Client: How does a binder grip a surface where aromatic and aliphatic side chains lie among many charged ones? My target is a PAS domain-containing protein from Oceanibaculum, and my binder is a nanobody.

Target: MSNNPDIIHPRARVFGAYWMSLPKRDFLPDRDQIDLLQLKEILPSFVILQYESPSMVRFRLAGTDEVRRYGFEITGRNYLDFVPEERRAQAVQTFQTMLNHPCGTRNLIETVTSSGRIVLNEAIGYPVRGSDGRADQMIFQSNDIEGRLKPHQRKDVVVEHRRLRERRFIDIGAGVPSLAA

Starting nanobody: QVQLVESGGGLVQPGGSLRLSCVASGFTFYSDVVYVMGWFRQAPGKEREGLSRILIGGPGITSYSDSVKGRFTISRDNAKNTVYLQMNSLKPEDTAVYYCARSGGLYGGWDDFAYWGQGTQVTVSS

This is the structural model for those sequences.
Amino acid sequence: MSNNPDIIHPRARVFGAYWMSLPKRDFLPDRDQIDLLQLKEILPSFVILQYESPSMVRFRLAGTDEVRRYGFEITGRNYLDFVPEERRAQAVQTFQTMLNHPCGTRNLIETVTSSGRIVLNEAIGYPVRGSDGRADQMIFQSNDIEGRLKPHQRKDVVVEHRRLRERRFIDIGAGVPSLAA
Amino acid sequence: QVQLVESGGGLVQPGGSLRLSCVASGFTFYSDVVYVMGWFRQAPGKEREGLSRILIGGPGITSYSDSVKGRFTISRDNAKNTVYLQMNSLKPEDTAVYYCARSGGLYGGWDDFAYWGQGTQVTVSS
Repeated sequence: MSNNPDIIHPRARVFGAYWMSLPKRDFLPDRDQIDLLQLKEILPSFVILQYESPSMVRFRLAGTDEVRRYGFEITGRNYLDFVPEERRAQAVQTFQTMLNHPCGTRNLIETVTSSGRIVLNEAIGYPVRGSDGRADQMIFQSNDIEGRLKPHQRKDVVVEHRRLRERRFIDIGAGVPSLAA
Repeated sequence: QVQLVESGGGLVQPGGSLRLSCVASGFTFYSDVVYVMGWFRQAPGKEREGLSRILIGGPGITSYSDSVKGRFTISRDNAKNTVYLQMNSLKPEDTAVYYCARSGGLYGGWDDFAYWGQGTQVTVSS
């Protein structure tokens, strides 16, 4: 029995439902079946990554909210450059799991500020098949669901800790990885 | 305990150049954490304006606002824990207090900067 996580944010639910509705070949939809116009209200919060190698995970598309959050023009750049070196191997392993099992993922990322405030971000991702037939792309949609800091609120608030609070895999028809960790 | 100290401001003629420095303490640029550092300015009676950003703890990619692109260059010296702003072709409208800042974490959107220096005055006067 599938024990998929409850998706918290409504925009993530819209994306998940859309992805689940697409025609599949070996559990994955083809990238060219994705109509971004049907997702225009949540498009600013999208990222499409292409897994090219264990050292290169390329931004293929980034919504405007994601570009503003990163602060750089990230399309075409390596996602791993934005991951601390010690965490890159685990990030790569997670992407490989998503593409090869295959499965989706839901991550809850907790940020604790110097004032003790907790900011919780929900990121969900699903694999897709590239135009050349390879299962090498992933679409992520993320939202702050608790404690979001508004612009101009606090100049003295700083991030002291950022940690993965929970990673759950999403069964897309092939089950989920059976191992903990 | 993060501290940012700017220097290098002063009086300069139009068309001239200045290099600002920002010495950071309380963290290192060899960190296992990715941060963004940037330069901002505020002229009297105006809102604070973001100028440029540089990724720290990674490959040092940069971005610039349109108002300074092509004239200003951000750079870093990891061994000295210092970020620089090279300002060329200065204009009277560049007159402002210039601030160095660091993001709270990975993201470096203009509203994600949490640590600020005291500022250094740049005056471009004919």

Consultant: It has to cover the greasy parts while leaving the charges either water or a partner. All structures and outcomes here are computed, not measured, so real binding may differ. Numbering runs sequentially along each chain, without an antibody scheme. Every swap is in the binder, and each variant is compared with the parent, the best design so far.

Client: Suppose Pro59Leu were present. Would the nanobody be a poorer binder?

Consultant: Yes, a far poorer one, by prediction. Pro59 in CDR2 rests against target Asp81, whereas the leucine variant has no reliable docking position. The loop may accommodate a branched, greasy side chain badly here.

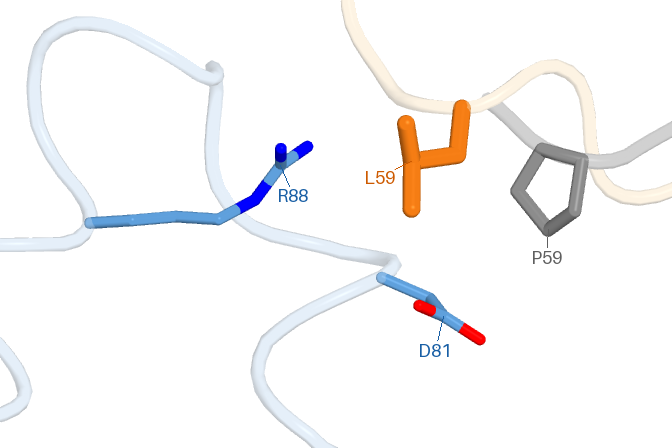
Pro59Leu beside target Asp81 and Arg88, with the old side chain gray, the new one orange and target residues blue. Dashes in these pictures mark polar contacts in a single prediction; the description keeps to bonds found in a majority of the models.

Client: Give me a call on Gly108Leu with Phe113Met: keep, cut, or indifferent?

Consultant: Keep; predicted binding improves, and this becomes the parent. In CDR3, Gly108 makes backbone hydrogen bonds to target Arg69 and Tyr70. Leucine retains the first and packs against the Tyr70 side of that pair. Phe113 has no steady contact, and methionine only grazes target Lys155.

The binder also shifts, gaining packing on target Thr111, Val157 and Val159, while its Ser63 and Gly109 lose hydrogen bonds. Added nonpolar contact may explain the gain, but neither swap can take the credit alone.

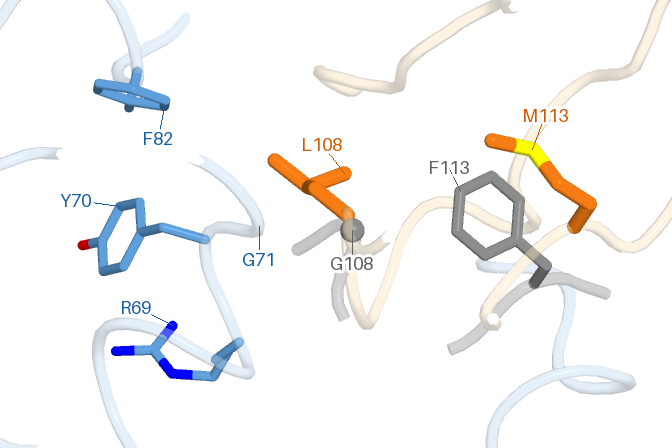
The Gly108Leu and Phe113Met variant near target Arg69, Tyr70, Gly71 and Phe82.

Client: Would you expect Val34Trp to loosen the hold?

Consultant: Yes, the modelled hold loosens greatly. Val34 in CDR1 sits against target Pro84, and with tryptophan no convincing complex emerges. The double ring is probably too large for that space.

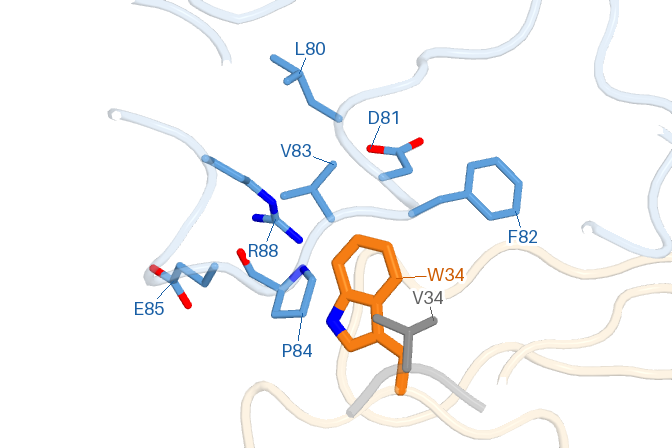
Val34Trp laid onto the parent's pose, near target Phe82, Val83, Pro84 and Glu85.

Client: If Tyr107Val were made, would binding suffer?

Consultant: Yes, predicted binding suffers badly. Tyr107 in CDR3 lies against target Arg69 and Arg154, while the valine variant cannot be placed with confidence. An aromatic face suits arginine's flat, charged end, and valine offers no equivalent.

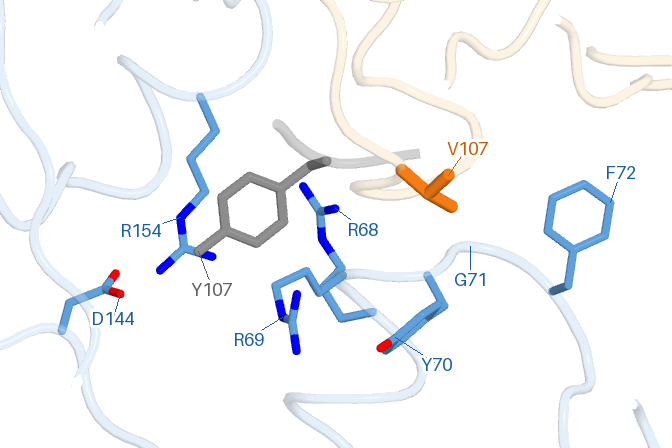
Tyr107Val laid onto the parent's pose, near target Arg68, Arg69 and Arg154.

Client: For Gly105Glu, which way does binding move?

Consultant: Downward: computed binding deteriorates. Gly105 in CDR3 brushes target Val159 and Arg162. Glutamate packs against Val159, but binder Gly104 loses its backbone hydrogen bond to that residue. Glycine's flexibility may be what lets that bond form.

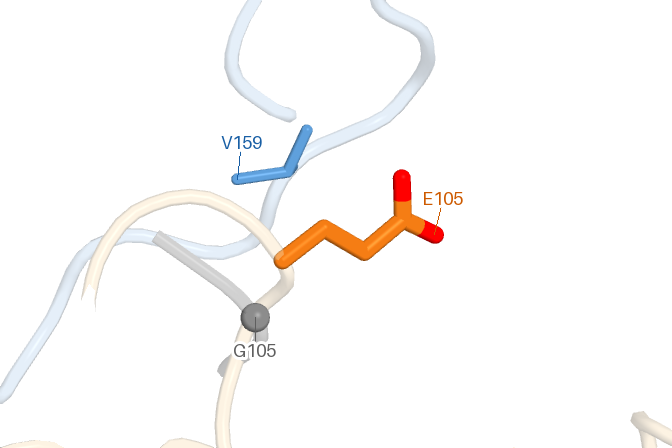
Gly105Glu beside target Val159.

Client: Suppose the binder carried Tyr35Phe. Would it bind more poorly?

Consultant: No, it is predicted to bind better, and becomes the parent. Neither ring at this CDR1 position touches the target steadily, and binder Leu106 loses its packing on target Thr111. The contacts don't explain the gain.

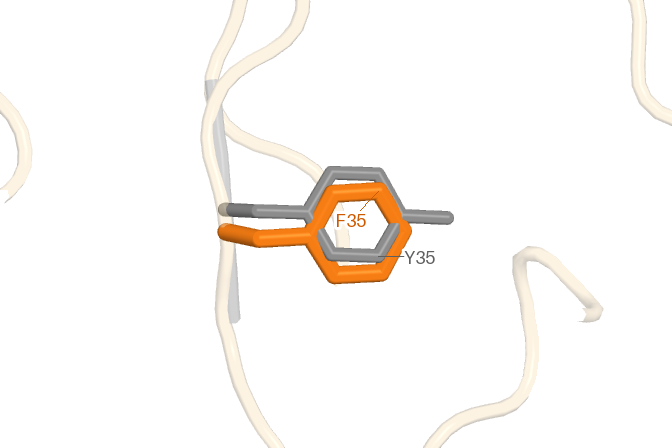
Tyr35Phe, with no target residue close enough to draw.

Client: What is your call on Tyr107Gly?

Consultant: Cut; modelled binding worsens. The ring's packing on target Arg69 and Arg154 dwindles to a faint touch on Arg69, which suggests that the side chain supplies the grip here.

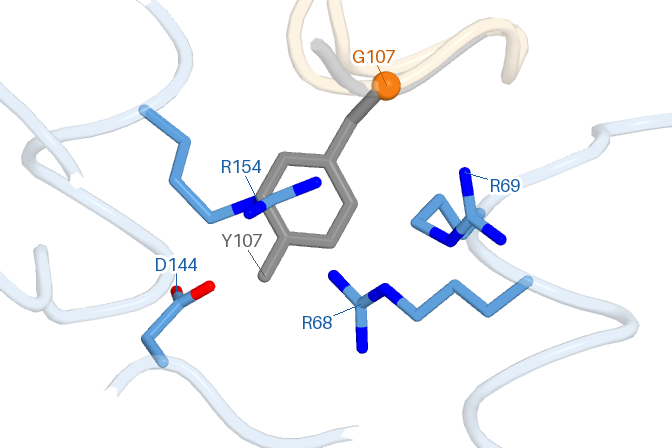
Tyr107Gly among target Arg68, Arg69, Asp144 and Arg154.

Client: Would Pro59Lys loosen the hold?

Consultant: No, it tightens the predicted hold and is carried forward. Proline only packs on target Asp81. Lysine keeps that contact, adds a backbone hydrogen bond to it and reaches target Arg88. Unlike proline, lysine has a backbone NH to donate, but so does leucine, so the side chain probably matters too.

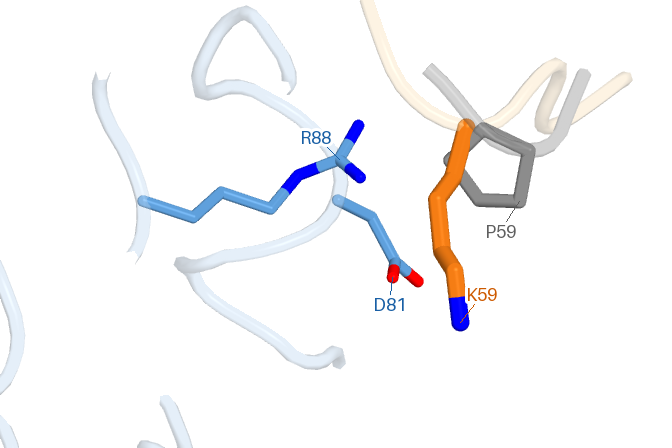
Pro59Lys beside target Asp81 and Arg88.

Client: If Tyr107Gly were made in this new parent, would binding suffer?

Consultant: Yes, it is again expected to suffer. Tyrosine now lies against target Arg68, Arg69 and Arg154, and glycine only skims the last two. A new hydrogen bond from the backbone of binder Gly105 to target Arg162 apparently fails to compensate.

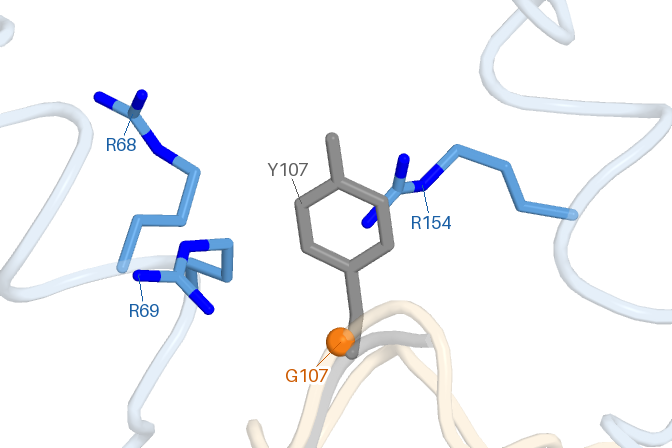
Tyr107Gly beside target Arg68, Arg69 and Arg154.

Client: In which direction does Leu108Ile take binding?

Consultant: Downward, in the prediction. Both isomers bond to the backbone of target Arg69 and pack on target Tyr70, so the contacts don't separate them. Isoleucine's branch next to the backbone may suit the loop less well.

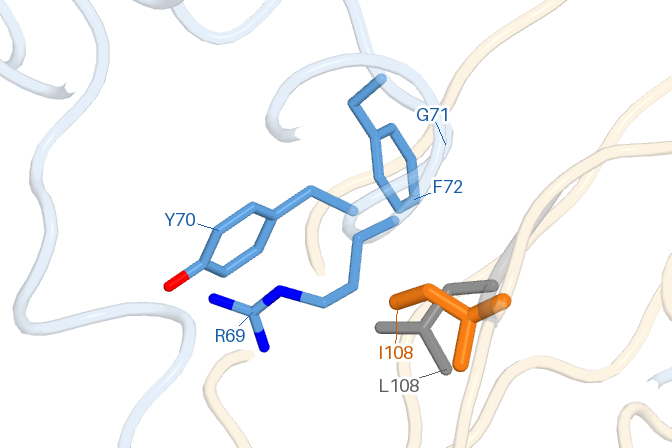
Leu108Ile near target Arg69, Tyr70, Gly71 and Phe72.

Client: Suppose Thr62Tyr were present. Would that make a poorer binder?

Consultant: Yes, a much poorer one, as modelled. Thr62 in CDR2 only brushes target Phe72 and Arg77, yet tyrosine leaves no dependable binding arrangement. A lightly engaged position may still lack room for a ring.

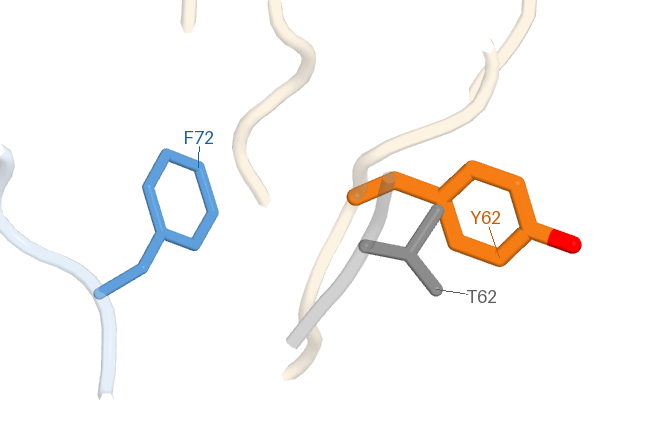
Thr62Tyr beside target Phe72.

Client: Keep, cut, or indifferent on Leu55His?

Consultant: Cut; predicted binding worsens sharply. Leu55 in CDR2 presses against target Phe82, and the histidine variant finds no settled position. A polar ring is probably a poor replacement in this hydrophobic contact.

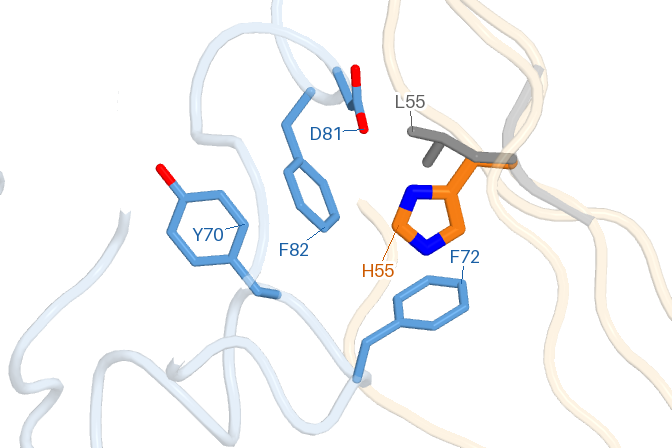
Leu55His laid onto the parent's pose, near target Tyr70, Phe72, Asp81 and Phe82.

Client: Would you expect Leu106Asp to loosen the hold?

Consultant: No, the computed hold is about unchanged, and the parent stays. Leu106 in CDR3 packs against target Thr111, Leu149 and Val159. Aspartate trades that for a salt bridge to target Arg69, though it sits near the like charge of target Asp144. Other contacts appear, including a backbone hydrogen bond between binder Gly105 and target Arg154. Gains and losses seem to cancel.

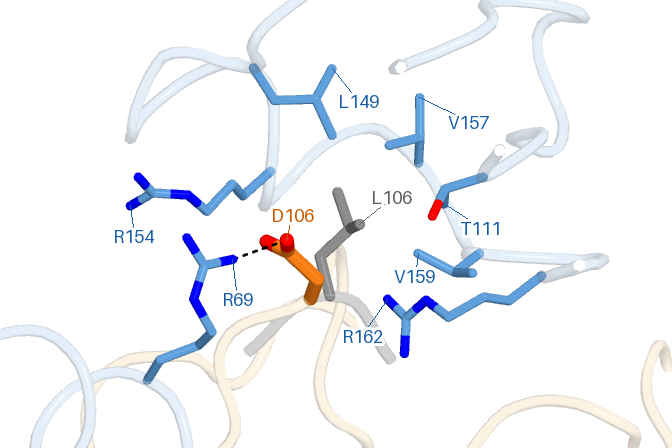
Leu106Asp among target Arg69, Thr111, Leu149, Arg154 and Val159.

Client: Would binding suffer with Ala114Gln?

Consultant: No, it is predicted to hold steady, and the swap is not carried forward. Ala114 in CDR3 grazes target Lys155 and Val158. Glutamine hydrogen-bonds to the Lys155 backbone and packs on that residue and target Asp156. The new bond may merely replace one with water.

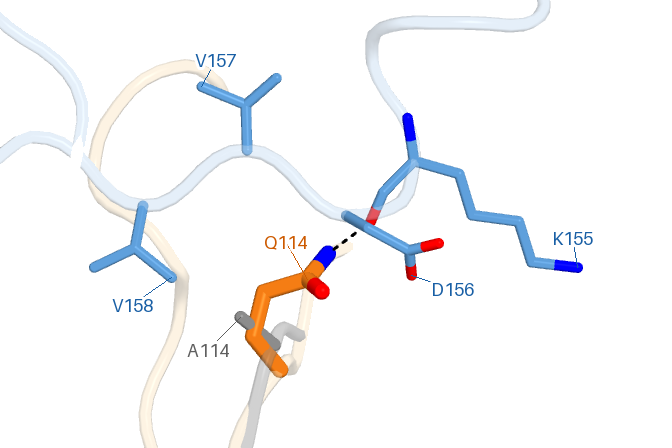
Ala114Gln beside target Lys155, Asp156, Val157 and Val158.

Client: Which way does binding go with Leu55Asn?

Consultant: Steeply downward, by prediction. Leucine's contact with target Phe82 gives way to a complex with no trustworthy geometry. Asparagine is close to leucine in size, so together with histidine it points to a need for nonpolar character.

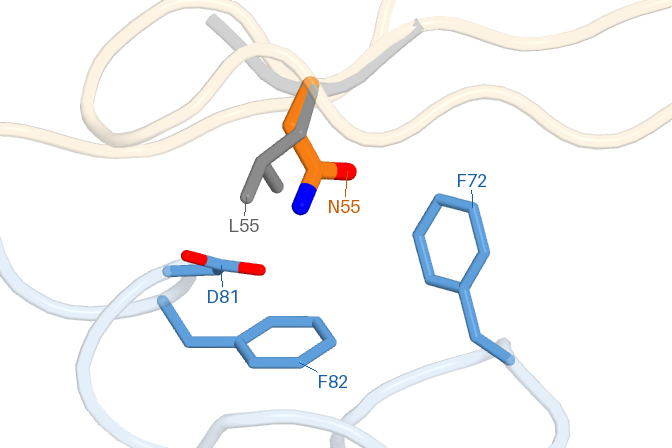
Leu55Asn laid onto the parent's pose, near target Phe72, Asp81 and Phe82.

Client: Suppose Lys59Met were present. Would the binder be poorer?

Consultant: Yes, it is modelled as poorer. Methionine keeps the backbone bond to target Asp81 and the packing on target Asp81 and Arg88. The missing positive charge near that aspartate is a plausible cause, although lysine shows no salt bridge.

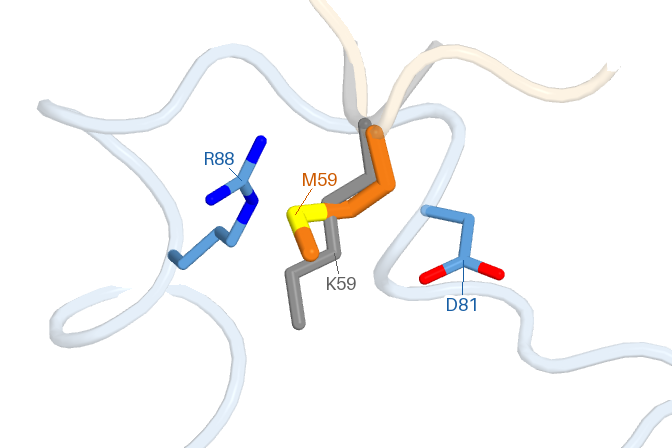
Lys59Met beside target Asp81 and Arg88.

Client: Give me a call on Asp32Asn with Leu108Gly.

Consultant: Cut; expected binding worsens greatly. In CDR1, Asn32 keeps aspartate's backbone hydrogen bond to target Arg87 and adds a bond to target His161. Gly108, however, loses leucine's bond to target Arg69 and its packing on target Tyr70, and binder Arg53 stops packing on target Phe72. I suspect the lost leucine, but the pair doesn't isolate it.

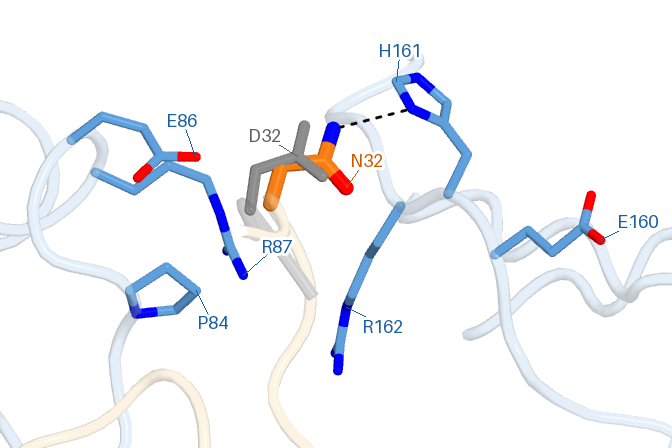
Asp32Asn near target Glu86, Arg87 and His161.

Client: Would Arg53Tyr with Tyr107Gln loosen the hold?

Consultant: Yes, the predicted hold is far looser. Arg53 in CDR2 bonds to the backbone of target Gly71 and lies on target Phe72, while binder Tyr107 meets the arginine cluster. The variant docks differently, with Tyr53 grazing target Lys40 and Gln107 bonding to target Thr64. Both original footholds go at once, so the blame can't be divided.

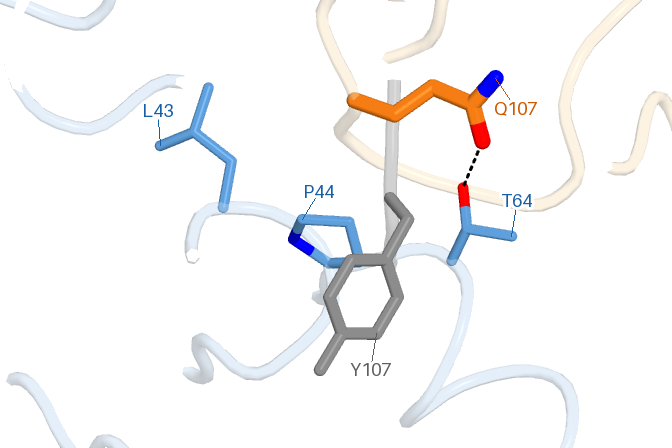
Tyr107Gln near target Leu43, Pro44 and Thr64, with the parent laid onto the new pose.

Client: Which design ranks highest overall?

Consultant: The one carrying Tyr35Phe, Pro59Lys, Gly108Leu and Phe113Met. It is predicted to bind far better than the start, with a confidently modelled interface.

Its sequence: QVQLVESGGGLVQPGGSLRLSCVASGFTFYSDVVFVMGWFRQAPGKEREGLSRILIGGKGITSYSDSVKGRFTISRDNAKNTVYLQMNSLKPEDTAVYYCARSGGLYLGWDDMAYWGQGTQVTVSS

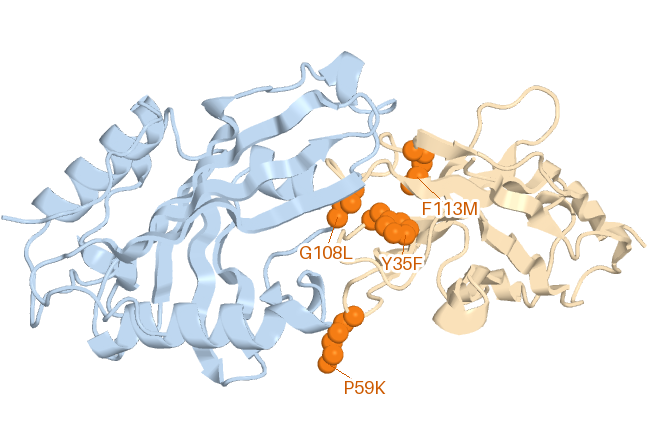
The final complex, with the target pale blue, the binder pale orange and side chains that differ from the start as orange spheres.

Client: So what does this target want from a binder?

Consultant: The predictions favor nonpolar side chains of moderate size on its greasy patch: binder Leu55 on target Phe82, Leu108 on target Tyr70 and Val34 on target Pro84. Around these, they favor an aromatic Tyr107 against the target's arginines and a positive Lys59 beside target Asp81. Binder Arg53 on target Gly71 and Phe72 also looks worth keeping, though it is never changed alone. Phenylalanine is preferred to tyrosine at binder position 35 for no evident reason, while positions 106 and 114 each tolerate a polar replacement.

In the binder, they argue against polar residues at 55, bulky rings at 34 or 62, removing the ring at 107, isoleucine at 108, and leucine or methionine at 59. They also favor leaving Gly105 in place, beside the backbone bond that ties CDR3 to target Val159.